# Substitutions in an antibody Fv directed at ferrous iron transport protein A

A helical glutamine, approached by both antibody chains, marked the modelled binding site on ferrous iron transport protein A from Chloroflexota. All structures and outcomes described here came from computational prediction, and none was measured in an experiment.

Target sequence: MNDVLNQTFPLSQAASGQTVRLARIEAGKKLKHRLTELGLTPGVSLTVIQDNGGPLLVSVRDSRVALGRGMADKMFVVGD

Starting Fv: VH: EVQLVESGGGLVQPGGSLRLSCAASGFTFSDYHMSWVRQAPGKGLEWVSVINSDGDANYADSVKGRFTISRHNSKNTLYLQMNSLRAEDTAVYYCARSQNRYGVWGQGTTVTVSS VL: DIVMTQSPSFLSASVGDRVTITCRASQGVNKLTLAWYQQKPGKAPKLLIYAYNNLQSGVPSRFSGSGSGTEFTLTISSLQPEDFATYYCQQLTPTFTATFGQGTKLEIK

In silico complex, binder last:
């Protein structure tokens, strides 16, 4: 039984095609503000479109966003 | 071609220090986590440390406080500063490009800690 | 701290045999961080399987992975002479610390 899916985990460890819900961001105020402008706030659902090992491509609402690995590591999500 | 090349291994006395380097090429170094993994003679793989693209690092308990991982993104180079070396640190040290898996490895550099 | 325990530690098999190696975690792990590696003497490890069941590019299709929760398996469907090696499983924590299993040495008869 993989109980990690019932707990928060970094977005960078989600599967391609997986839909998750953003629970928290462990970053400073400036970076959180930038993510808010992209629609990436706690409670939002997002879908991993592509993870080729470099930047992570996600879909949030009607927009696609490319996230650097360092940022995706700090965005904690839960399974949706 | 993606390559990782370790250097800096050698023979050192207990209590001594060494600095390992890993030169990376063929990919955007700053986009990836980088890790060190070691293997003592005749033993299995042991994770040592990881550093993400922002410079945040984690360490195995066996090396915490003695080893420091670092990176210089513009030089495409990963480092491991090893202080207060012990006999049990004797191993081949590999660097690896580490994302959700360790897909690219160097050939290793040997560290021998002996009186 | 997660301990990854492989079974068996040592395995002898014939060419053509189906071989299964098990990796058991001391607690549940994210299967998308679960990987398998092959290492031949004097060589660096080589990634075989990532995200528990995805075959790395260039790896023969006789290799496969499965599992979830605390138990994962690597299967070689028809053993070949070049498959003698030591095999390791690995997982990552949410903070990207890693744990390797102790290894399974596979000898070909």
């Amino acid at each position: 039984m993989n109980d990690v899916l019932n707990q928060t985990f970094p977005l960078s460890q989600a599967a391609s095609g997986q839909t998750v819900r953003l629970a928290r961001i462990e970053a400073g105020k400036k970076l959180k503000h930038r993510l808010t402008e992209l629609g990436l706030t706690p409670g939002v659902s997002l879908t991993v479109i592509q993870d080729n090992g470099g930047p992570l491509l996600v879909s949030v609402r009607d927009s696609r966003v490319a996230l650097g690995r360092g940022m995706a590591d700090k965005m904690f999500v839960v399974g949706d | 071609e993606v390559q990782l090349v370790e250097s800096g291994g050698g023979l050192v006395q207990p209590g001594g220090s060494l600095r390992l380097s890993c030169a990376a090429s063929g990919f955007t170094f700053s986009d990836y986590h980088m890790s060190w993994v070691r293997q003592a003679p005749g033993k299995g793989l042991e994770w040592v440390s990881v550093i993400n693209s922002d410079g945040d690092a984690n360490y195995a308990d066996s090396v915490k406080g003695r080893f420091t991982i670092s990176r210089h993104n513009s030089k495409n180079t990963l480092y491991l500063q090893m202080n207060s070396l012990r006999a049990e640190d004797t191993a081949v040290y590999y660097c690896a490009r580490s994302q959700n898996r360790y897909g690219v490895w160097g050939q290793g550099t040997t560290v021998t800690v002996s009186s | 701290d997660i301990v990854m325990t492989q079974s068996p530690s040592f395995l002898s098999a014939s060419v053509g045999d189906r071989v299964t190696i098990t990796c058991r975690a001391s607690q549940g792990v994210n299967k998308l961080t679960l990987a398998w590696y092959q290492q031949k003497p004097g060589k660096a490890p080589k990634l075989l399987i990532y995200a528990y069941n995805n075959l790395q590019s260039g790896v023969p299709s006789r290799f496969s992975g499965s599992g979830s929760g605390t138990e994962f398996t690597l299967t070689i469907s028809s053993l070949q002479p070049e498959d003698f090696a030591t095999y390791y499983c690995q997982q990552l924590t949410p903070t990207f610390t890693a744990t390797f299993g102790q290894g399974t040495k596979l000898e070909i008869k």

Numbering is sequential along each chain rather than by an antibody scheme. H: and L: mark the heavy and light chains, and target residues have no prefix.

Initially, that glutamine, Q13, lay against H:N100, L:T33 and L:F96 and formed a hydrogen bond with the L:T93 backbone. Elsewhere, H:H33 hydrogen-bonded to D73, and H:D54 formed a salt bridge with K74. Each step was made from, and compared with, the parent, meaning the best design up to that point.

## Step 1: L:L32Y

Tyrosine replaced L:L32, a CDR-L1 residue that rested on A14 and A15. The substitution was predicted to be tolerated, without benefit, and the parent was retained. The ring contacted A15 and Q18, while H:Y32 lost its contact with G53, suggesting that the larger side chain merely exchanged one set of interactions for another.

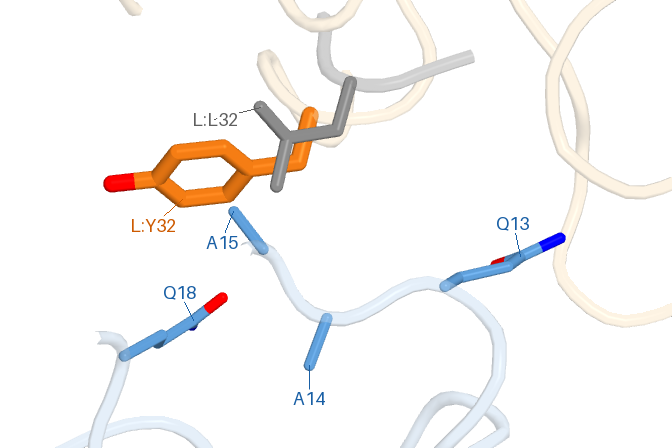
L:L32Y beside Q13, A14, A15 and Q18, with the old side chain gray, the new one orange and target residues blue. Only one of the repeated predictions is pictured each time, with dashes for its possible hydrogen bonds; some don't hold up in repeat predictions, and the text doesn't count them.

## Step 2: L:F96G

In CDR-L3, L:F96 sat against P10, Q13 and D73 and was changed to glycine. The variant came out far behind in the prediction and could not be placed reliably on the target. Glycine probably removed important packing surface and also made the loop more flexible.

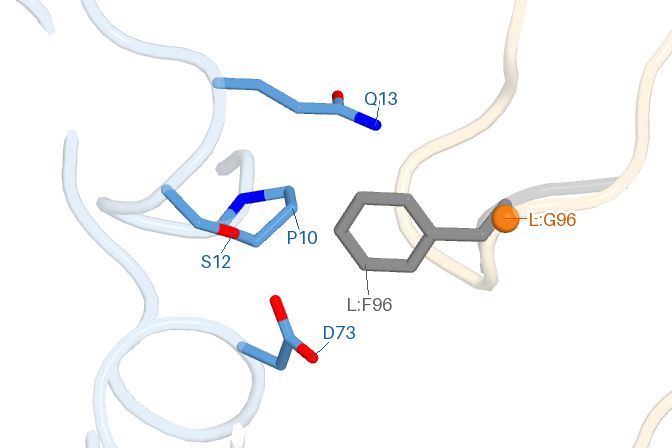
L:F96G laid onto the parent's pose, with P10, S12, Q13 and D73.

## Step 3: H:Q99A

H:Q99 in CDR-H3, which only grazed G53, was shortened to alanine. Predicted affinity decreased, and no dependable binding geometry emerged. The faint original contact did not explain this loss, although a polar side chain here may have supported the loop's conformation.

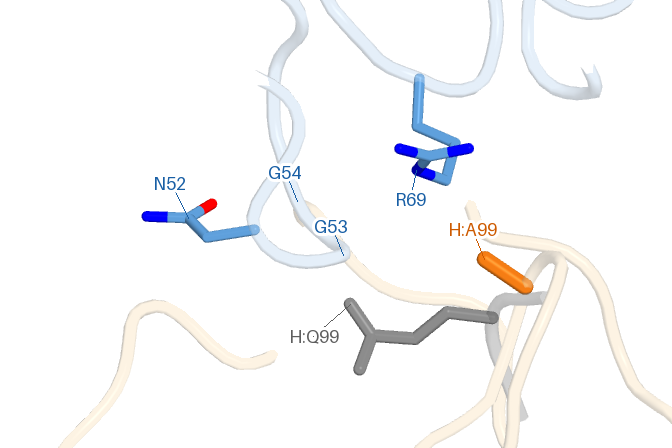
H:Q99A near N52, G53, G54 and R69.

## Step 4: H:H33R/H:Q99N/L:L32Y

This step put arginine at H:H33, the CDR-H1 partner of D73, asparagine at H:Q99 beside G53, and tyrosine at L:L32 over A14 and A15. Predicted affinity was essentially unchanged, so none was kept. H:R33 formed a salt bridge with D73, H:N99 hydrogen-bonded to the G53 backbone and touched R69, and L:Y32 again met A15 and Q18. The new arginine also approached the positively charged R69, and repulsion may have offset any gains.

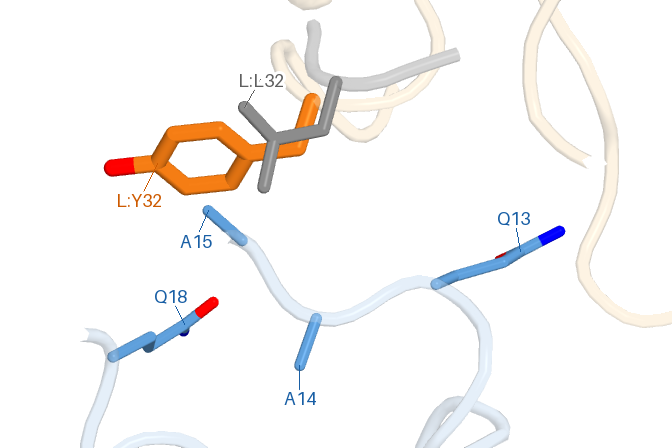
The L:L32Y substitution of this step, with Q13, A14, A15 and Q18.

## Step 5: L:T95Y

L:T95 in CDR-L3 had no persistent contact with the target and was replaced by tyrosine. This was predicted to boost binding, and the variant became the parent. L:Y95 lay against E26 and F76 and formed a hydrogen bond with E26. A long aromatic side chain with a polar tip apparently suited this partly charged, partly hydrophobic patch, which threonine had not reached.

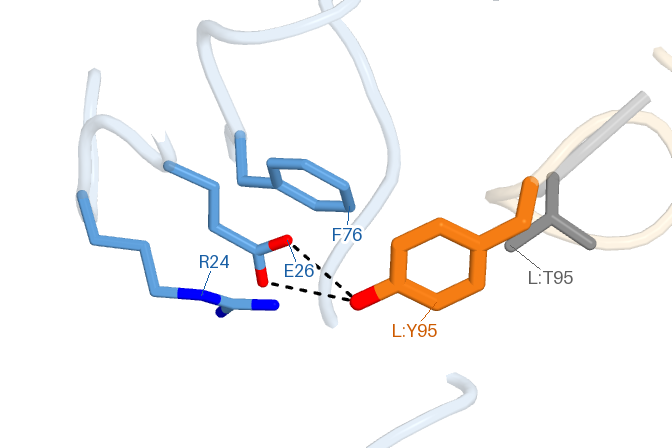
L:T95Y with R24, E26 and F76.

## Step 6: H:Q99D/L:T93D/L:T97I

Aspartate replaced both H:Q99, now skimming G53 and R69, and L:T93, whose backbone bonded to Q13; isoleucine replaced L:T97, a CDR-L3 residue without a stable target partner. The combination came out level in the prediction and was not adopted. Contacts at these positions were unchanged, although H:H33 now touched R69. The Q13 bond presumably survived because it used the binder's main chain.

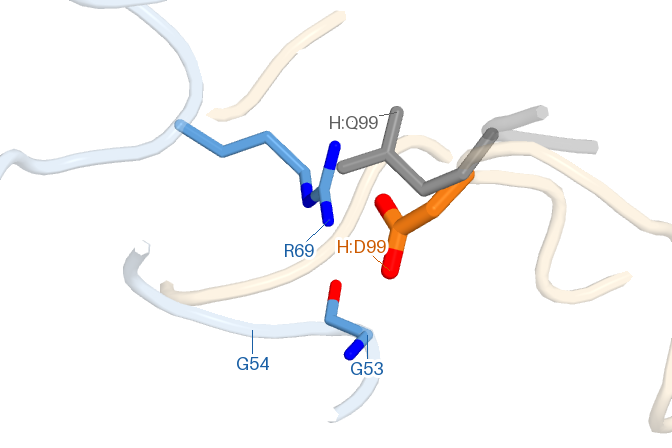
H:Q99D beside G53, G54 and R69.

## Step 7: H:Q99P/L:P94I/L:Y95S

H:Q99, at the edge of G53 and R69, became proline. L:P94, which touched F76, became isoleucine, and L:Y95, on E26 and F76, became serine. Together they were predicted to destabilize the complex severely, leaving its arrangement uncertain. Removing the tyrosine ring and altering proline constraints in both CDR3 loops could each have contributed.

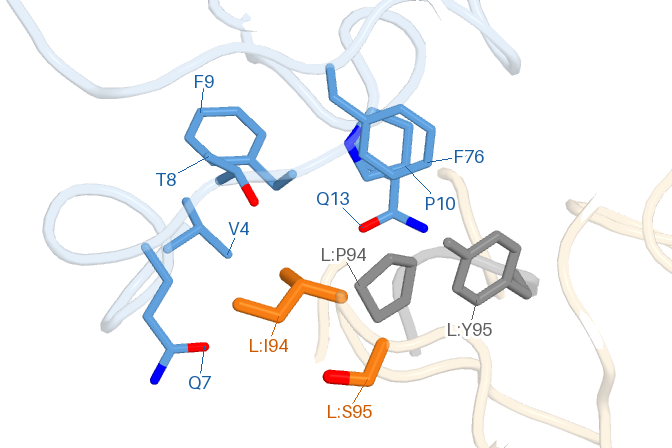
L:P94I/L:Y95S with nearby target residues, including F9, P10, Q13 and F76.

## Step 8: L:Q27R

Arginine was introduced at L:Q27, a CDR-L1 position with no lasting target contact. The change was predicted to be neutral, and the parent stood. L:R27 likewise found no steady partner, probably because it lay outside the site. Contacts appeared between H:D54 and G70 and between H:Q99 and R69, without evident benefit.

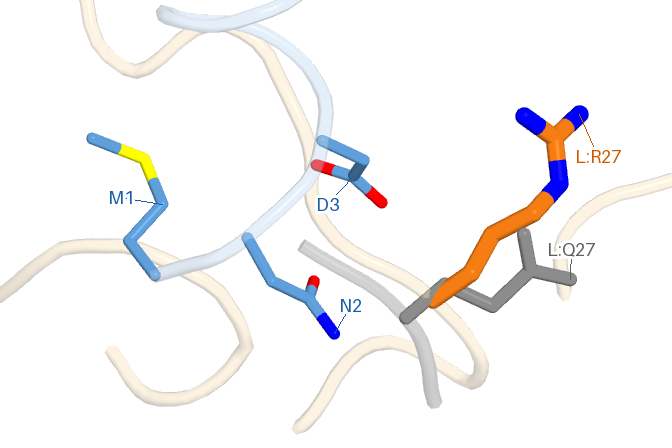
L:Q27R with the target's M1, N2 and D3.

## Step 9: H:H33K

Lysine replaced H:H33, which had hydrogen-bonded to D73. Predicted affinity increased, and the substitution was carried forward alongside L:T95Y. H:K33 formed a salt bridge with D73, plausibly a better match for the carboxylate than a mostly neutral histidine. Unlike arginine in step 4, it showed no close approach to R69, though the other substitutions in that step limited the comparison.

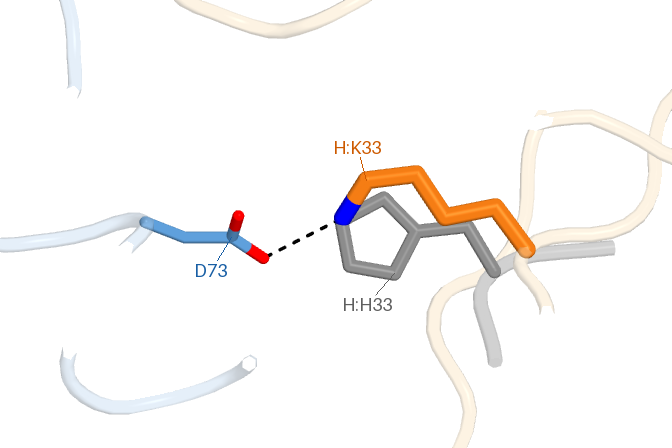
H:H33K and D73.

## Step 10: L:P94D/L:Y95T/L:F96G

Aspartate, threonine and glycine replaced a continuous stretch of CDR-L3: L:P94 on P10 and F76, L:Y95 on E26 and F76, and L:F96 on P10, Q13 and D73. The set was predicted to be highly damaging, and the Fv had no well-defined position on the target. Loss of both aromatic rings was a likely cause, consistent with the large effect of L:F96G alone.

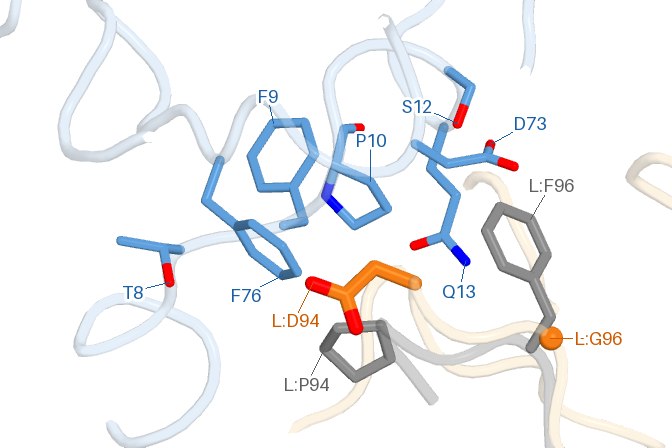
L:P94D/L:F96G superimposed on the parent's pose, with target residues including P10, Q13, D73 and F76.

## Step 11: H:S53Q/H:Q99N/L:L32N

Glutamine replaced H:S53 in CDR-H2, which lacked a consistent contact. Asparagine replaced both H:Q99, then against R69, and L:L32, against A14 and A15. The variant came out ahead in the prediction and became the parent.

L:N32 kept the A15 contact and hydrogen-bonded to Q18 and the Q13 backbone. H:N99 bonded to the G53 backbone, whereas H:Q53 only brushed R69 and D73. Short amides can both donate and accept hydrogen bonds, which may have suited these exposed polar groups, but the gain could not be assigned to any one substitution.

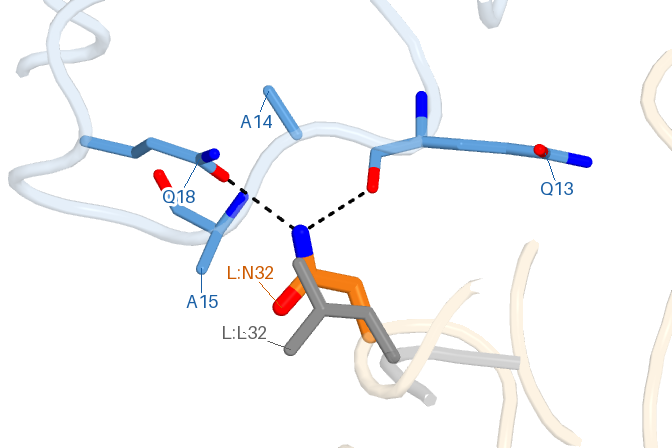
L:L32N among Q13, A14, A15 and Q18.

## Step 12: L:Y95I

L:Y95, which bonded to E26 and leaned on F76, was exchanged for isoleucine. This was predicted to diminish binding. Like the original threonine, L:I95 made no sustained contact. Hydrophobicity alone therefore seemed insufficient, since these β-branched residues both lacked the reach of tyrosine.

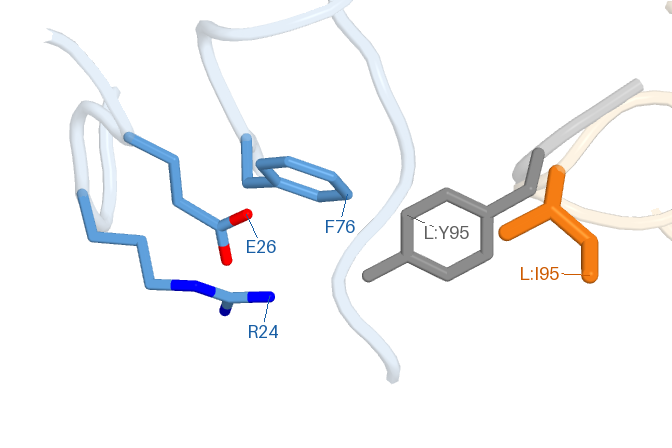
L:Y95I with R24, E26 and F76.

## Step 13: H:D31L/H:Y32V/L:Y95G

In CDR-H1, H:D31 on G54 became leucine and H:Y32 on G53 became valine, while L:Y95 on E26 and F76 became glycine. Predicted affinity decreased sharply. None of the new residues held a contact with the target. The size of the effect probably reflected disruption of separate parts of the interface at once, though their shares were unresolved.

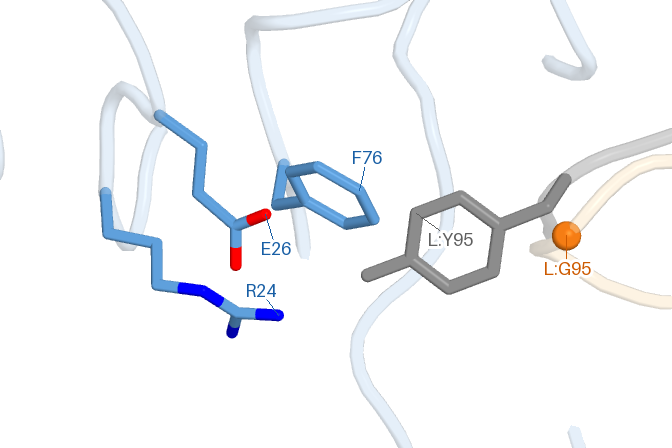
L:Y95G near R24, E26 and F76.

## Step 14: H:D54G/L:T33D/L:F96N

Glycine replaced H:D54 in CDR-H2, by then only marginally touching K74. Aspartate replaced L:T33, a CDR-L1 neighbour of Q13, and asparagine replaced L:F96, on P10, Q13 and D73. The combination was predicted to destabilize the complex greatly, and no trustworthy placement was obtained. Loss of packing around Q13 was a plausible explanation, as in step 2, but the added charge or the glycine may also have mattered.

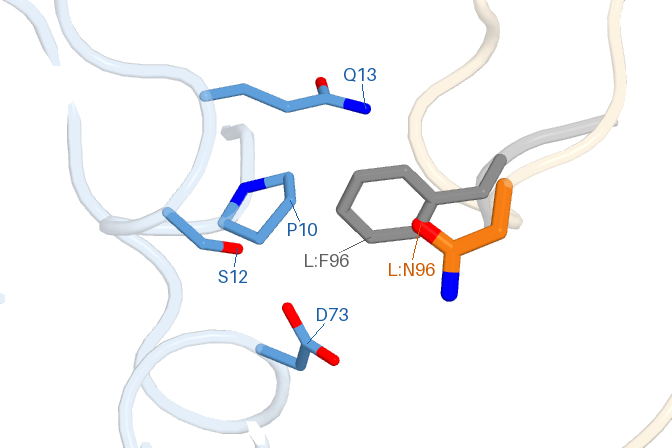
L:F96N overlaid on the parent's pose, with P10, S12, Q13 and D73.

## Step 15: H:K33N

H:K33, the salt-bridge partner of D73, was changed to asparagine. The variant came out behind in the prediction. H:N33 still hydrogen-bonded to D73, and H:Q53 gained contact with R69 and a hydrogen bond to the G70 backbone. These interactions apparently did not compensate for the missing positive charge, in agreement with the earlier preference for lysine over histidine.

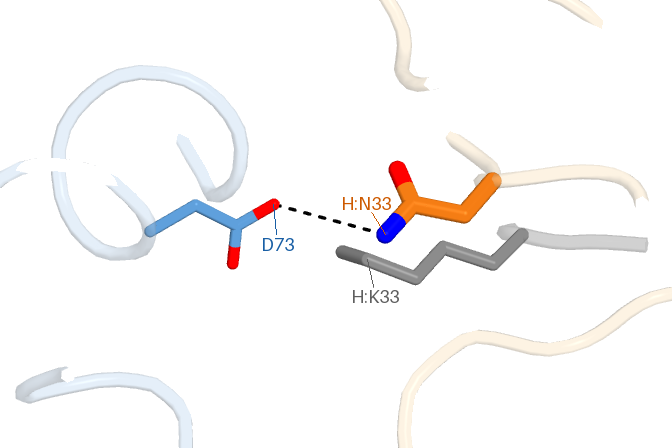
H:K33N and D73.

## Step 16: L:P94F

Phenylalanine replaced L:P94, which in this parent lightly touched T8, P10, Q13 and F76. The substitution was predicted to be damaging and was discarded. The ring settled against F9 and P10, and L:N30 gained hydrogen bonds to Q13, but L:N32 lost its bond to Q18. Added bulk, or the loss of proline's rigidity, may have shifted the light-chain loops unfavorably.

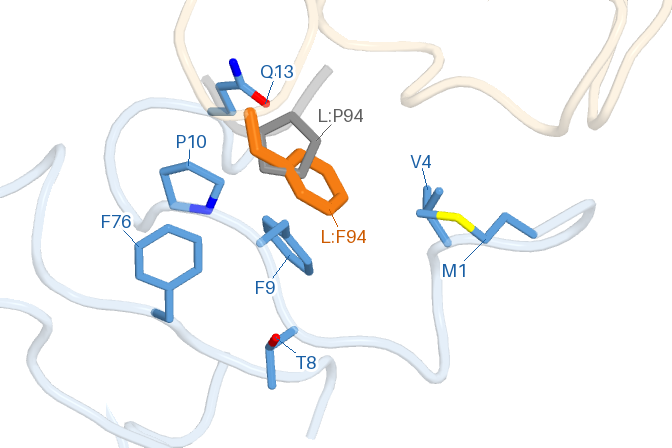
L:P94F with surrounding target residues, including T8, F9, P10, Q13 and F76.

## The resulting design: H:H33K/H:S53Q/H:Q99N/L:L32N/L:T95Y

The best design was the parent established in step 11, which also carried the substitutions of steps 5 and 9. It came out far ahead of the starting Fv in the prediction, and its interface was modelled with confidence.

Final Fv: VH: EVQLVESGGGLVQPGGSLRLSCAASGFTFSDYKMSWVRQAPGKGLEWVSVINQDGDANYADSVKGRFTISRHNSKNTLYLQMNSLRAEDTAVYYCARSNNRYGVWGQGTTVTVSS VL: DIVMTQSPSFLSASVGDRVTITCRASQGVNKNTLAWYQQKPGKAPKLLIYAYNNLQSGVPSRFSGSGSGTEFTLTISSLQPEDFATYYCQQLTPYFTATFGQGTKLEIK

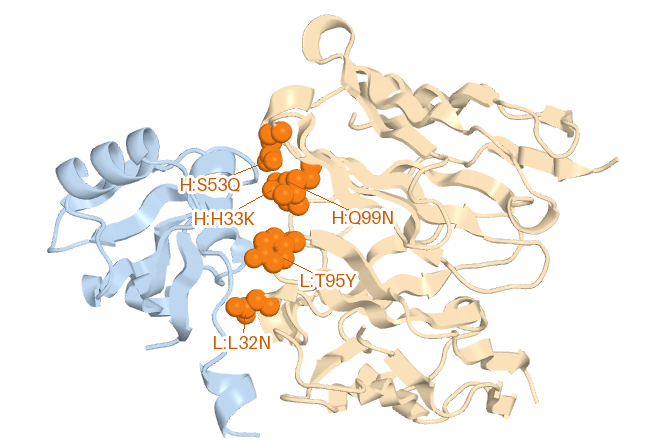
The whole final complex, with the target pale blue, the binder pale orange and side chains that differ from the start as orange spheres.

## What the predictions favored

The predictions favored an aromatic pair in CDR-L3: L:F96 against P10, Q13 and D73, and L:Y95 reaching E26 and F76. Opposite D73, they preferred the positive charge of H:K33 to histidine or asparagine. Short amides, L:N32 near Q13 and Q18 and H:N99 at the G53 backbone, were favored as part of a set with H:Q53. H:N100, L:T33 and the L:T93 backbone completed the surroundings of Q13, and H:D31 and H:Y32 covered G54 and G53, although none of these was varied alone.

Changes at L:Q27 and L:T97, away from the target, showed no predicted benefit, nor did the combination that brought arginine near R69. The changes to avoid, on these predictions, were removing either CDR-L3 ring, neutralizing H:K33, placing alanine at the position of H:N99, and replacing L:P94 with a bulky residue such as phenylalanine.